User: How does a nanobody grip a surface where acidic side chains, which favor water or polar partners, lie beside greasy ones that favor burial? That is the problem posed by a patch of helix and strand on an HTH domain protein from Natrialba magadii.

The target sequence is: MSHSMQATSPRTTPDGHSDDKLAADGDADKLLSILTDTDCRAILETITDTDDYLSASEVSDSCDVPLSTTYRKLDLLTDAAVLEERLRIRRSGQHVSEYTQKLDEISIAIEMDGGVAVELTQ

The starting nanobody is: QVQLQESGGGLVQAGGSLRLSCAASGSTIIGYYMGWYRQAPGKQRELVAVISARVPYEADSVKGRFTISRDNAKNTVYLQMDSLRPEDTAVYYCNAQERSDNGERYWGQGTQVTVSS

The two are predicted to dock like this:
């Protein structure tokens, strides 16, 4: 079943949160497919359980997902704004990306006209 | 192994702008941290900017004036240099670092940037 979900500008709720609505186009479908992916969920659980920034190697070791796969999934999660990435330069001069949770909540509602609304809280 | 070729250097007056390009071959840049370093005569090579898949970092000395970006489809990374100063005079080197623990680092041959007062 295909429902039209309109993309709207973010608006501030009374408590100061910024909410985004996703249309049932490429962005919403991409987000939902990422969140149903087994490796993506394992990665998210690892990061949320740690409540800190983790490198790809730390994530890979913790959730037993191969490192190359871990980088691909971290890129997908970051592109979808589920994770936040920061770039660190270690004392060795090596560059390392670290990741933490950015997305706090996904709300899915079935509207009275049969539409599906997806809201994100960060 | 990735091979890197810089271009866009030259002579420019203070306050001017240049855009450096680094074309990569032999491998896609998608699996690399891409960066720019510079070395002035008699000084050590120093980091100017680096970019992961999406996140840029510009050194404090150039923040607000220089912008790093990448175009994965063209296998190219850029350094937009605005409000140039004589102290920016250096050879600028493109760098690629593999995204792994202790990833291998690759360097271009460098391109000269000279900023006259």
């Amino acid at each position: 079943m295909s429902h039209s979900m309109q993309a709207t500008s973010p608006r501030t709720t009374p408590d100061g949160h910024s909410d985004d609505k996703l249309a049932a186009d490429g962005d919403a479908d991409k987000l939902l497919s990422i969140l149903t992916d087994t490796d993506c969920r394992a990665i998210l659980e690892t990061i949320t359980d740690t409540d800190d920034y983790l490198s790809a190697s730390e994530v890979s070791d913790s959730c037993d997902v191969p490192l190359s796969t871990t980088y691909r999934k971290l890129d997908l999660l970051t592109d979808a704004a589920v994770l936040e990435e920061r770039l660190r330069i270690r004392r060795s001069g090596q560059h390392v990306s670290e990741y933490t949770q950015k997305l706090d909540e996904i709300s899915i509602a079935i509207e009275m006209d049969g539409g599906v609304a997806v809201e994100l809280t960060q | 192994q990735v091979q890197l070729q810089e271009s866009g250097g030259g002579l420019v007056q203070a306050g001017g702008s240049l855009r450096l390009s680094c074309a990569a071959s032999g491998s896609t840049i998608i699996g690399y941290y891409m960066g720019w370093y510079r070395q002035a005569p008699g000084k050590q090579r120093e980091l100017v900017a680096v970019i992961s898949a999406r996140v840029p970092y510009e050194a404090d000395s150039v923040k607000g004036r220089f912008t790093i970006s990448r175009d994965n489809a063209k296998n190219t990374v850029y350094l937009q240099m605005d409000s140039l100063r004589p102290e920016d005079t250096a050879v600028y080197y493109c760098n690629a670092q593999e995204r792994s623990d202790n990833g291998e680092r690759y360097w271009g041959q460098g391109t000269q940037v000279t900023v006259s007062s």

Expert: In the starting model, binder Y33 lies against the target's strands, CDR2 meets target D79, E85 and L87, and CDR3 reaches target Y71, D75 and Q94. Numbering is sequential along each chain, with no antibody scheme. Every structure and binding effect here is computed rather than measured.

User: Each mutant builds on the best design so far. S52K, in CDR2, would impair recognition of the target. True?

Expert: True, predicted recognition is greatly impaired. The serine hydrogen-bonds to target E85 and rests against L87, whereas the lysine mutant has no reliable modelled placement. Despite its complementary charge, lysine is probably too long for this spot.

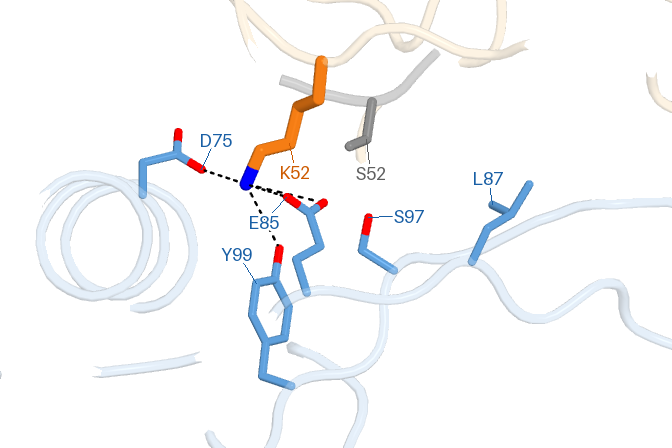
S52K near target E85, L87 and S97, with the old side chain gray, the new one orange and target residues blue. Throughout, dashed lines are the polar contacts of just the one model drawn; the text follows the consensus of the predictions, so the two can differ.

User: Would N102P, in CDR3, bind better or worse?

Expert: Better, by prediction, so it is carried forward. Asparagine only grazes target Q94, while the proline's backbone hydrogen-bonds to it, and binder Y33 gains a bond to target Y71. Proline restricts the backbone and may hold the loop in a useful shape.

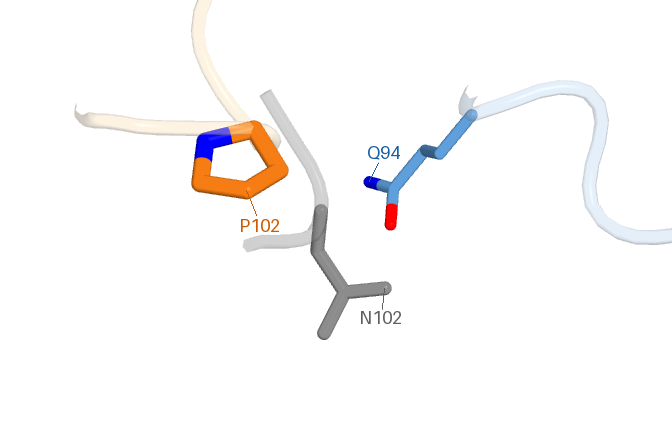
N102P beside target Q94.

User: Would Y33T, in CDR1, bind less well?

Expert: Yes, less well in the prediction. Tyrosine covers target L87, H95, V96 and S97 and hydrogen-bonds to Y71 and the S97 backbone. Threonine reaches only H95, which suggests this surface needs a broad side chain.

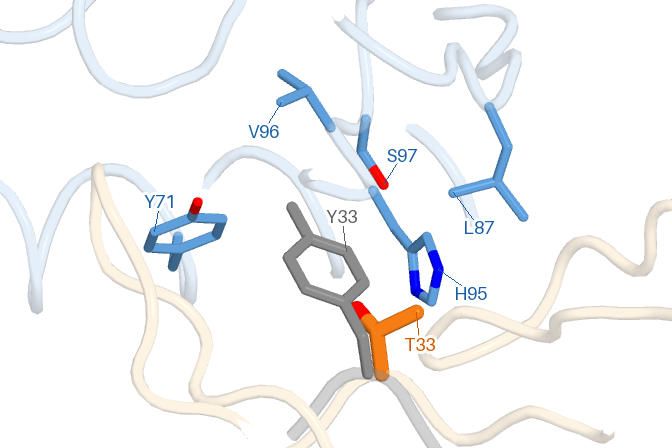
Y33T with target Y71, L87, H95, V96 and S97.

User: Any binding benefit from Y33Q with S52K?

Expert: None. The pair is a large predicted liability, with no dependable pose to inspect. S52K does that alone, so this says little about glutamine replacing the ring.

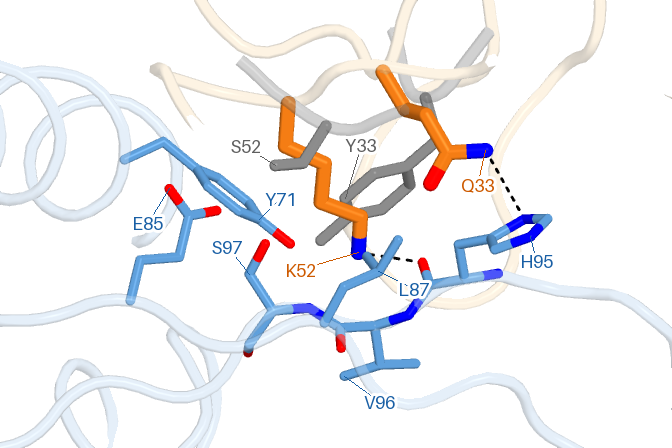
Y33Q and S52K with target Y71, E85, L87, H95 and S97.

User: V50R in CDR2 with R105L in CDR3 would impair recognition. True?

Expert: True, and severely: the prediction finds no convincing complex. Valine sits against target L87 and H95, while R105 only skims target S92 and G93. A long, charged arginine may fit poorly in the valine's place, but neither edit is isolated.

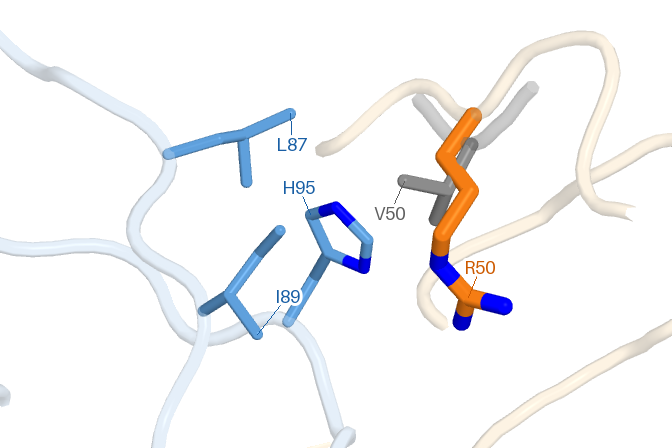
V50R with target L87, I89 and H95.

User: Would S52G with Q97I, in CDR3, bind better or worse?

Expert: Neither; predicted binding is about the same, so neither edit is kept. Glycine gives up the hydrogen bond to target E85, and isoleucine the bond to the target's H95 backbone. Binder Y33 gains a bond to that backbone, perhaps compensating.

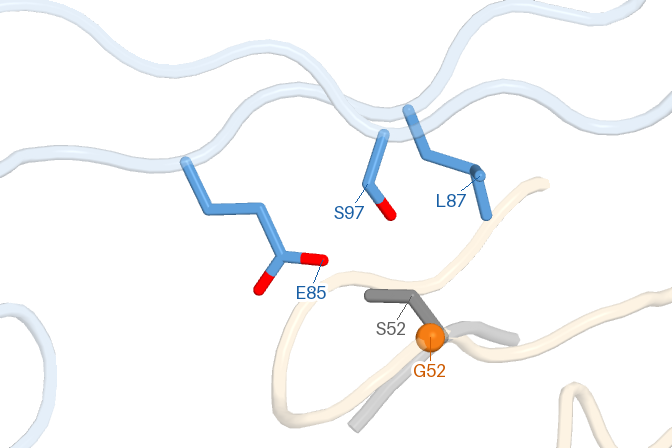
S52G with target E85, L87 and S97.

User: Would V55R in CDR2 with R99W in CDR3 bind less well?

Expert: Yes, it is predicted to. R55 bonds to the backbone of target E85 but loses valine's contact with L87. W99 stays against target Y71 but cannot form arginine's salt bridge with D75. Either loss could matter.

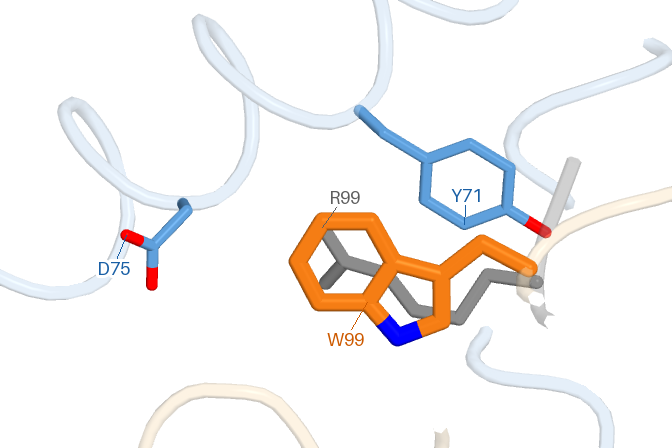
R99W with target Y71 and D75.

User: Any benefit from R54A, in CDR2, with Q97G?

Expert: No predicted benefit, no harm. Alanine drops the contact with target T78 and the salt bridge to D79, while glycine lets go of target Q94 and H95. Both original side chains appear dispensable, at least when removed together.

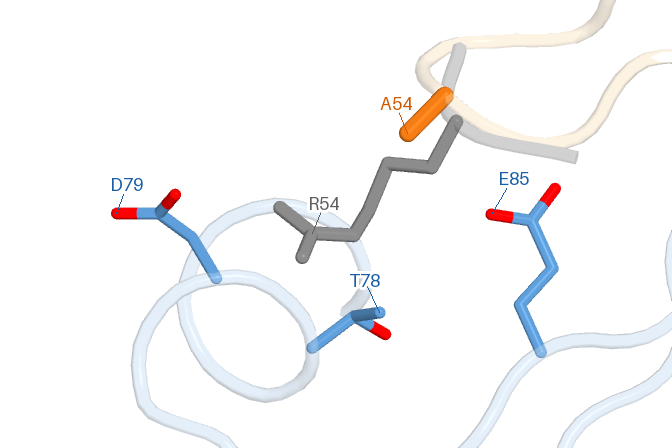
R54A with target T78, D79 and E85.

User: Y57F in CDR2 with R99H would impair recognition. True?

Expert: True, predicted recognition is impaired. Phenylalanine loses tyrosine's contact with target I89. Histidine, usually uncharged, keeps target Y71 but loses the D75 salt bridge. Binder R54 picks up a bridge to D75, apparently without offsetting the losses.

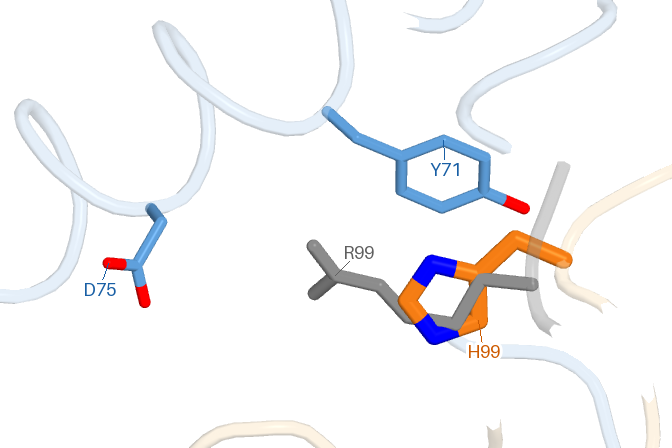
R99H with target Y71 and D75.

User: Would V55R alone bind better or worse?

Expert: Worse, the prediction says. Arginine lies against target E85 without a salt bridge, and valine's contact with L87 disappears. A compact nonpolar group seems more suitable, and this edit could account for the earlier decline alongside R99W.

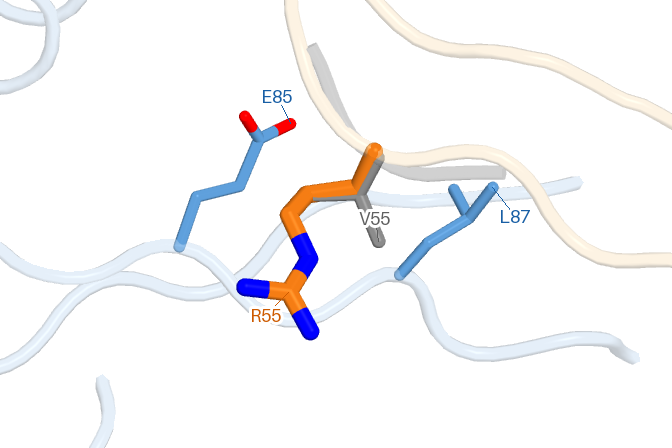
V55R with target E85 and L87.

User: Would Y33W with R105D bind less well?

Expert: No, about as well by prediction. Tryptophan loses target L87 and Y71 but covers H95 and V96 and hydrogen-bonds to target S97. Aspartate makes no lasting contact, where arginine had little. Another large ring seems acceptable at binder position 33.

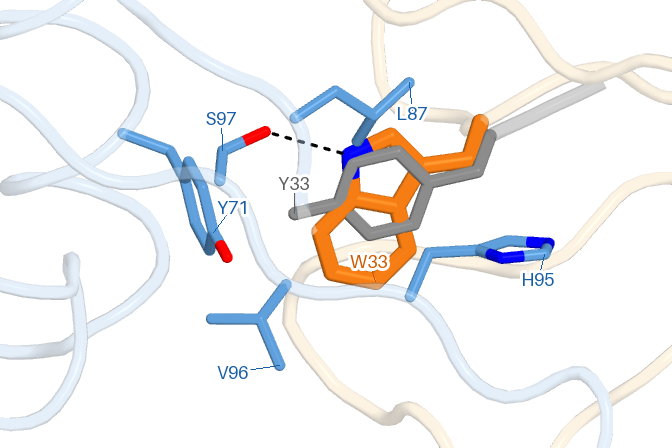
Y33W with target Y71, L87, H95, V96 and S97.

User: Any benefit from S52D with R105L?

Expert: None; the predicted penalty is large. Aspartate bonds to target S97 but places a negative charge beside E85, where serine offers a hydrogen bond. Leucine merely brushes target Q94. Repulsion is a plausible cause, though R105L may contribute.

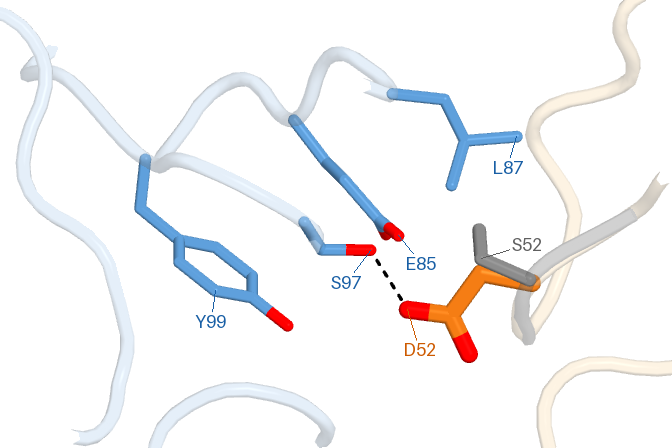
S52D with target E85, L87 and S97.

User: S100Y with P102E, both in CDR3, would impair recognition. True?

Expert: True, predicted recognition falls sharply. Tyrosine settles against target Y71, which serine hardly reaches, but binder Y33 loses its bond to that residue. Glutamate lacks proline's backbone bond to target Q94. The loop may be disturbed by either edit.

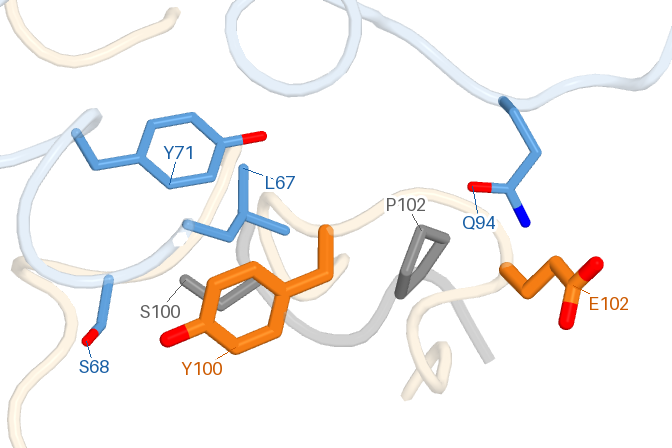
S100Y and P102E with target L67, S68, Y71 and Q94.

User: Would S52G with P102T bind better or worse?

Expert: Much worse, as modelled. Glycine again loses the bond to target E85, while threonine keeps the backbone bond to Q94. Contacts with target L87 and I89 also thin out. Since S52G is tolerated alongside Q97I, losing proline's stiffness is a suspect, though not an isolated one.

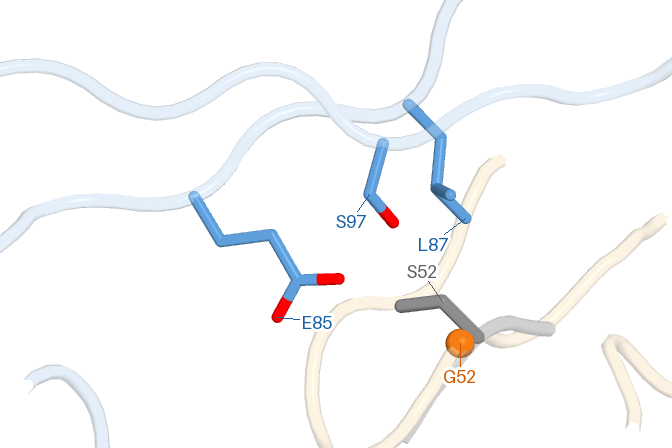
S52G with target E85, L87 and S97.

User: Would R99L with G103A, both in CDR3, bind less well?

Expert: Yes, far less well in the prediction. Leucine keeps target Y71 but forfeits the D75 salt bridge. Alanine loses glycine's faint contact with target Q94, and binder P102 loses its bond there. Lost charge and reduced backbone freedom could both contribute.

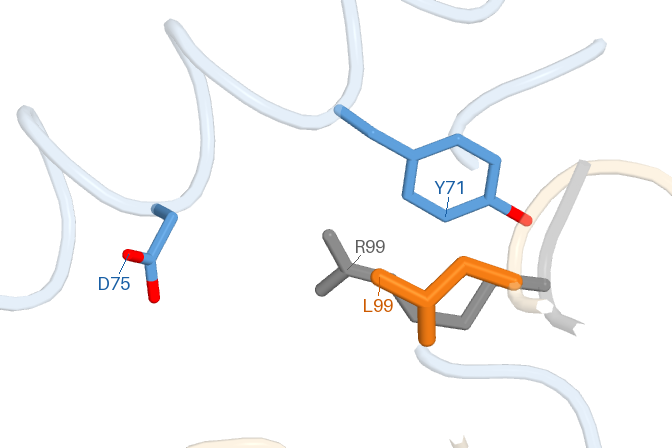
R99L with target Y71 and D75.

User: Any benefit from Y33F with R54T?

Expert: Yes, a predicted benefit, and both edits are carried forward. Phenylalanine gives up tyrosine's hydrogen bonds yet still covers target L87, H95, V96 and S97. Threonine trades the D79 salt bridge for side-chain and backbone bonds to target E85. These may anchor CDR2 more closely, but neither edit can be credited alone.

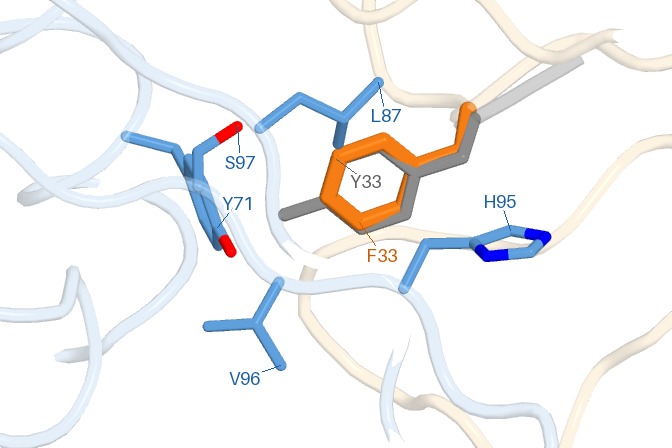
Y33F with target Y71, L87, H95, V96 and S97.

User: A53G with V55T, both in CDR2, would impair recognition. True?

Expert: True, according to the prediction. Glycine loses alanine's light contact with target D75 and E85. T55 bonds to E85 but gives up valine's contacts with target R86 and L87, and binder T54 loses both its E85 bonds. A looser loop or a competing hydroxyl might be responsible.

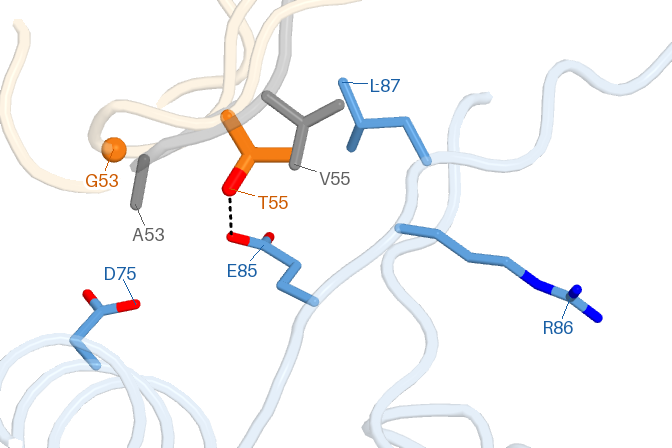
V55T and A53G with target D75, E85, R86 and L87.

User: Would A53H with V55A bind better or worse?

Expert: Better, by prediction, and both are kept. Histidine reaches further than alanine, lying against target D75 and D79 and hydrogen-bonding to D79. A55 retains valine's contacts with target E85, R86 and L87. The added reach to the acidic helix plausibly helps, although the edits come together.

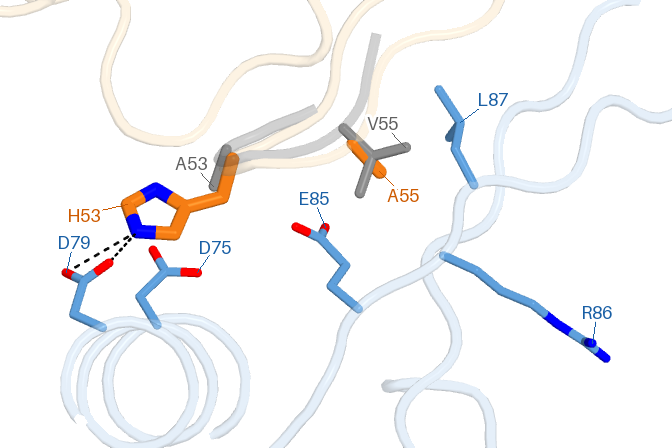
V55A and A53H with target D75, D79, E85, R86 and L87.

User: Which design comes out best overall?

Expert: That last mutant, carrying Y33F, A53H, R54T, V55A and N102P. It is predicted to bind far better than the start, with a confidently modelled interface.

Its sequence is: QVQLQESGGGLVQAGGSLRLSCAASGSTIIGYFMGWYRQAPGKQRELVAVISHTAPYEADSVKGRFTISRDNAKNTVYLQMDSLRPEDTAVYYCNAQERSDPGERYWGQGTQVTVSS

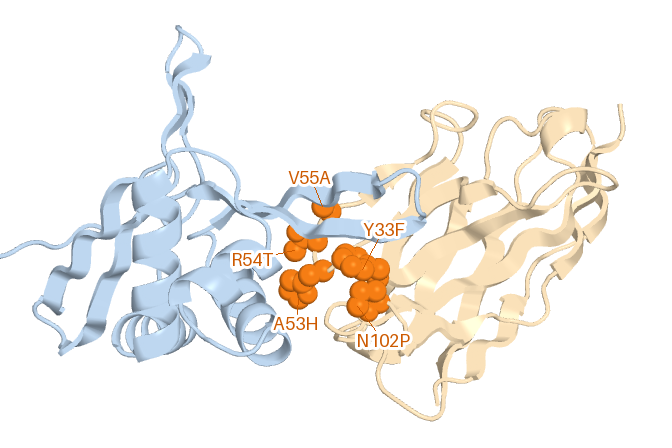
The final complex, with the target pale blue, the binder pale orange and side chains that differ from the start as orange spheres.

User: So what does this target want from a binder?

Expert: On the strands, the predictions favor an aromatic ring at binder position 33, covering target L87, H95, V96 and S97, with binder L47, V50 and Y57 extending the cover over L87 and I89. Around target E85, they favor small, neutral hydrogen-bond donors at binder positions 52 and 54 and a compact nonpolar residue at 55.

On the helix, the favored design uses binder H53 to meet target D79, R99 to contact Y71 and pair with D75, and S100 to rest against L67 and S68. Proline is favored at binder position 102, possibly for loop shape.

The predictions disfavor a small residue in place of the ring at 33, charge at 52 and arginine at 55. Every mutant that puts arginine at 50 or replaces R99 or P102 also fares worse, though always with a second edit present. An acidic neighbor alone is no reason to add a positive charge, because size and fit appear to matter too.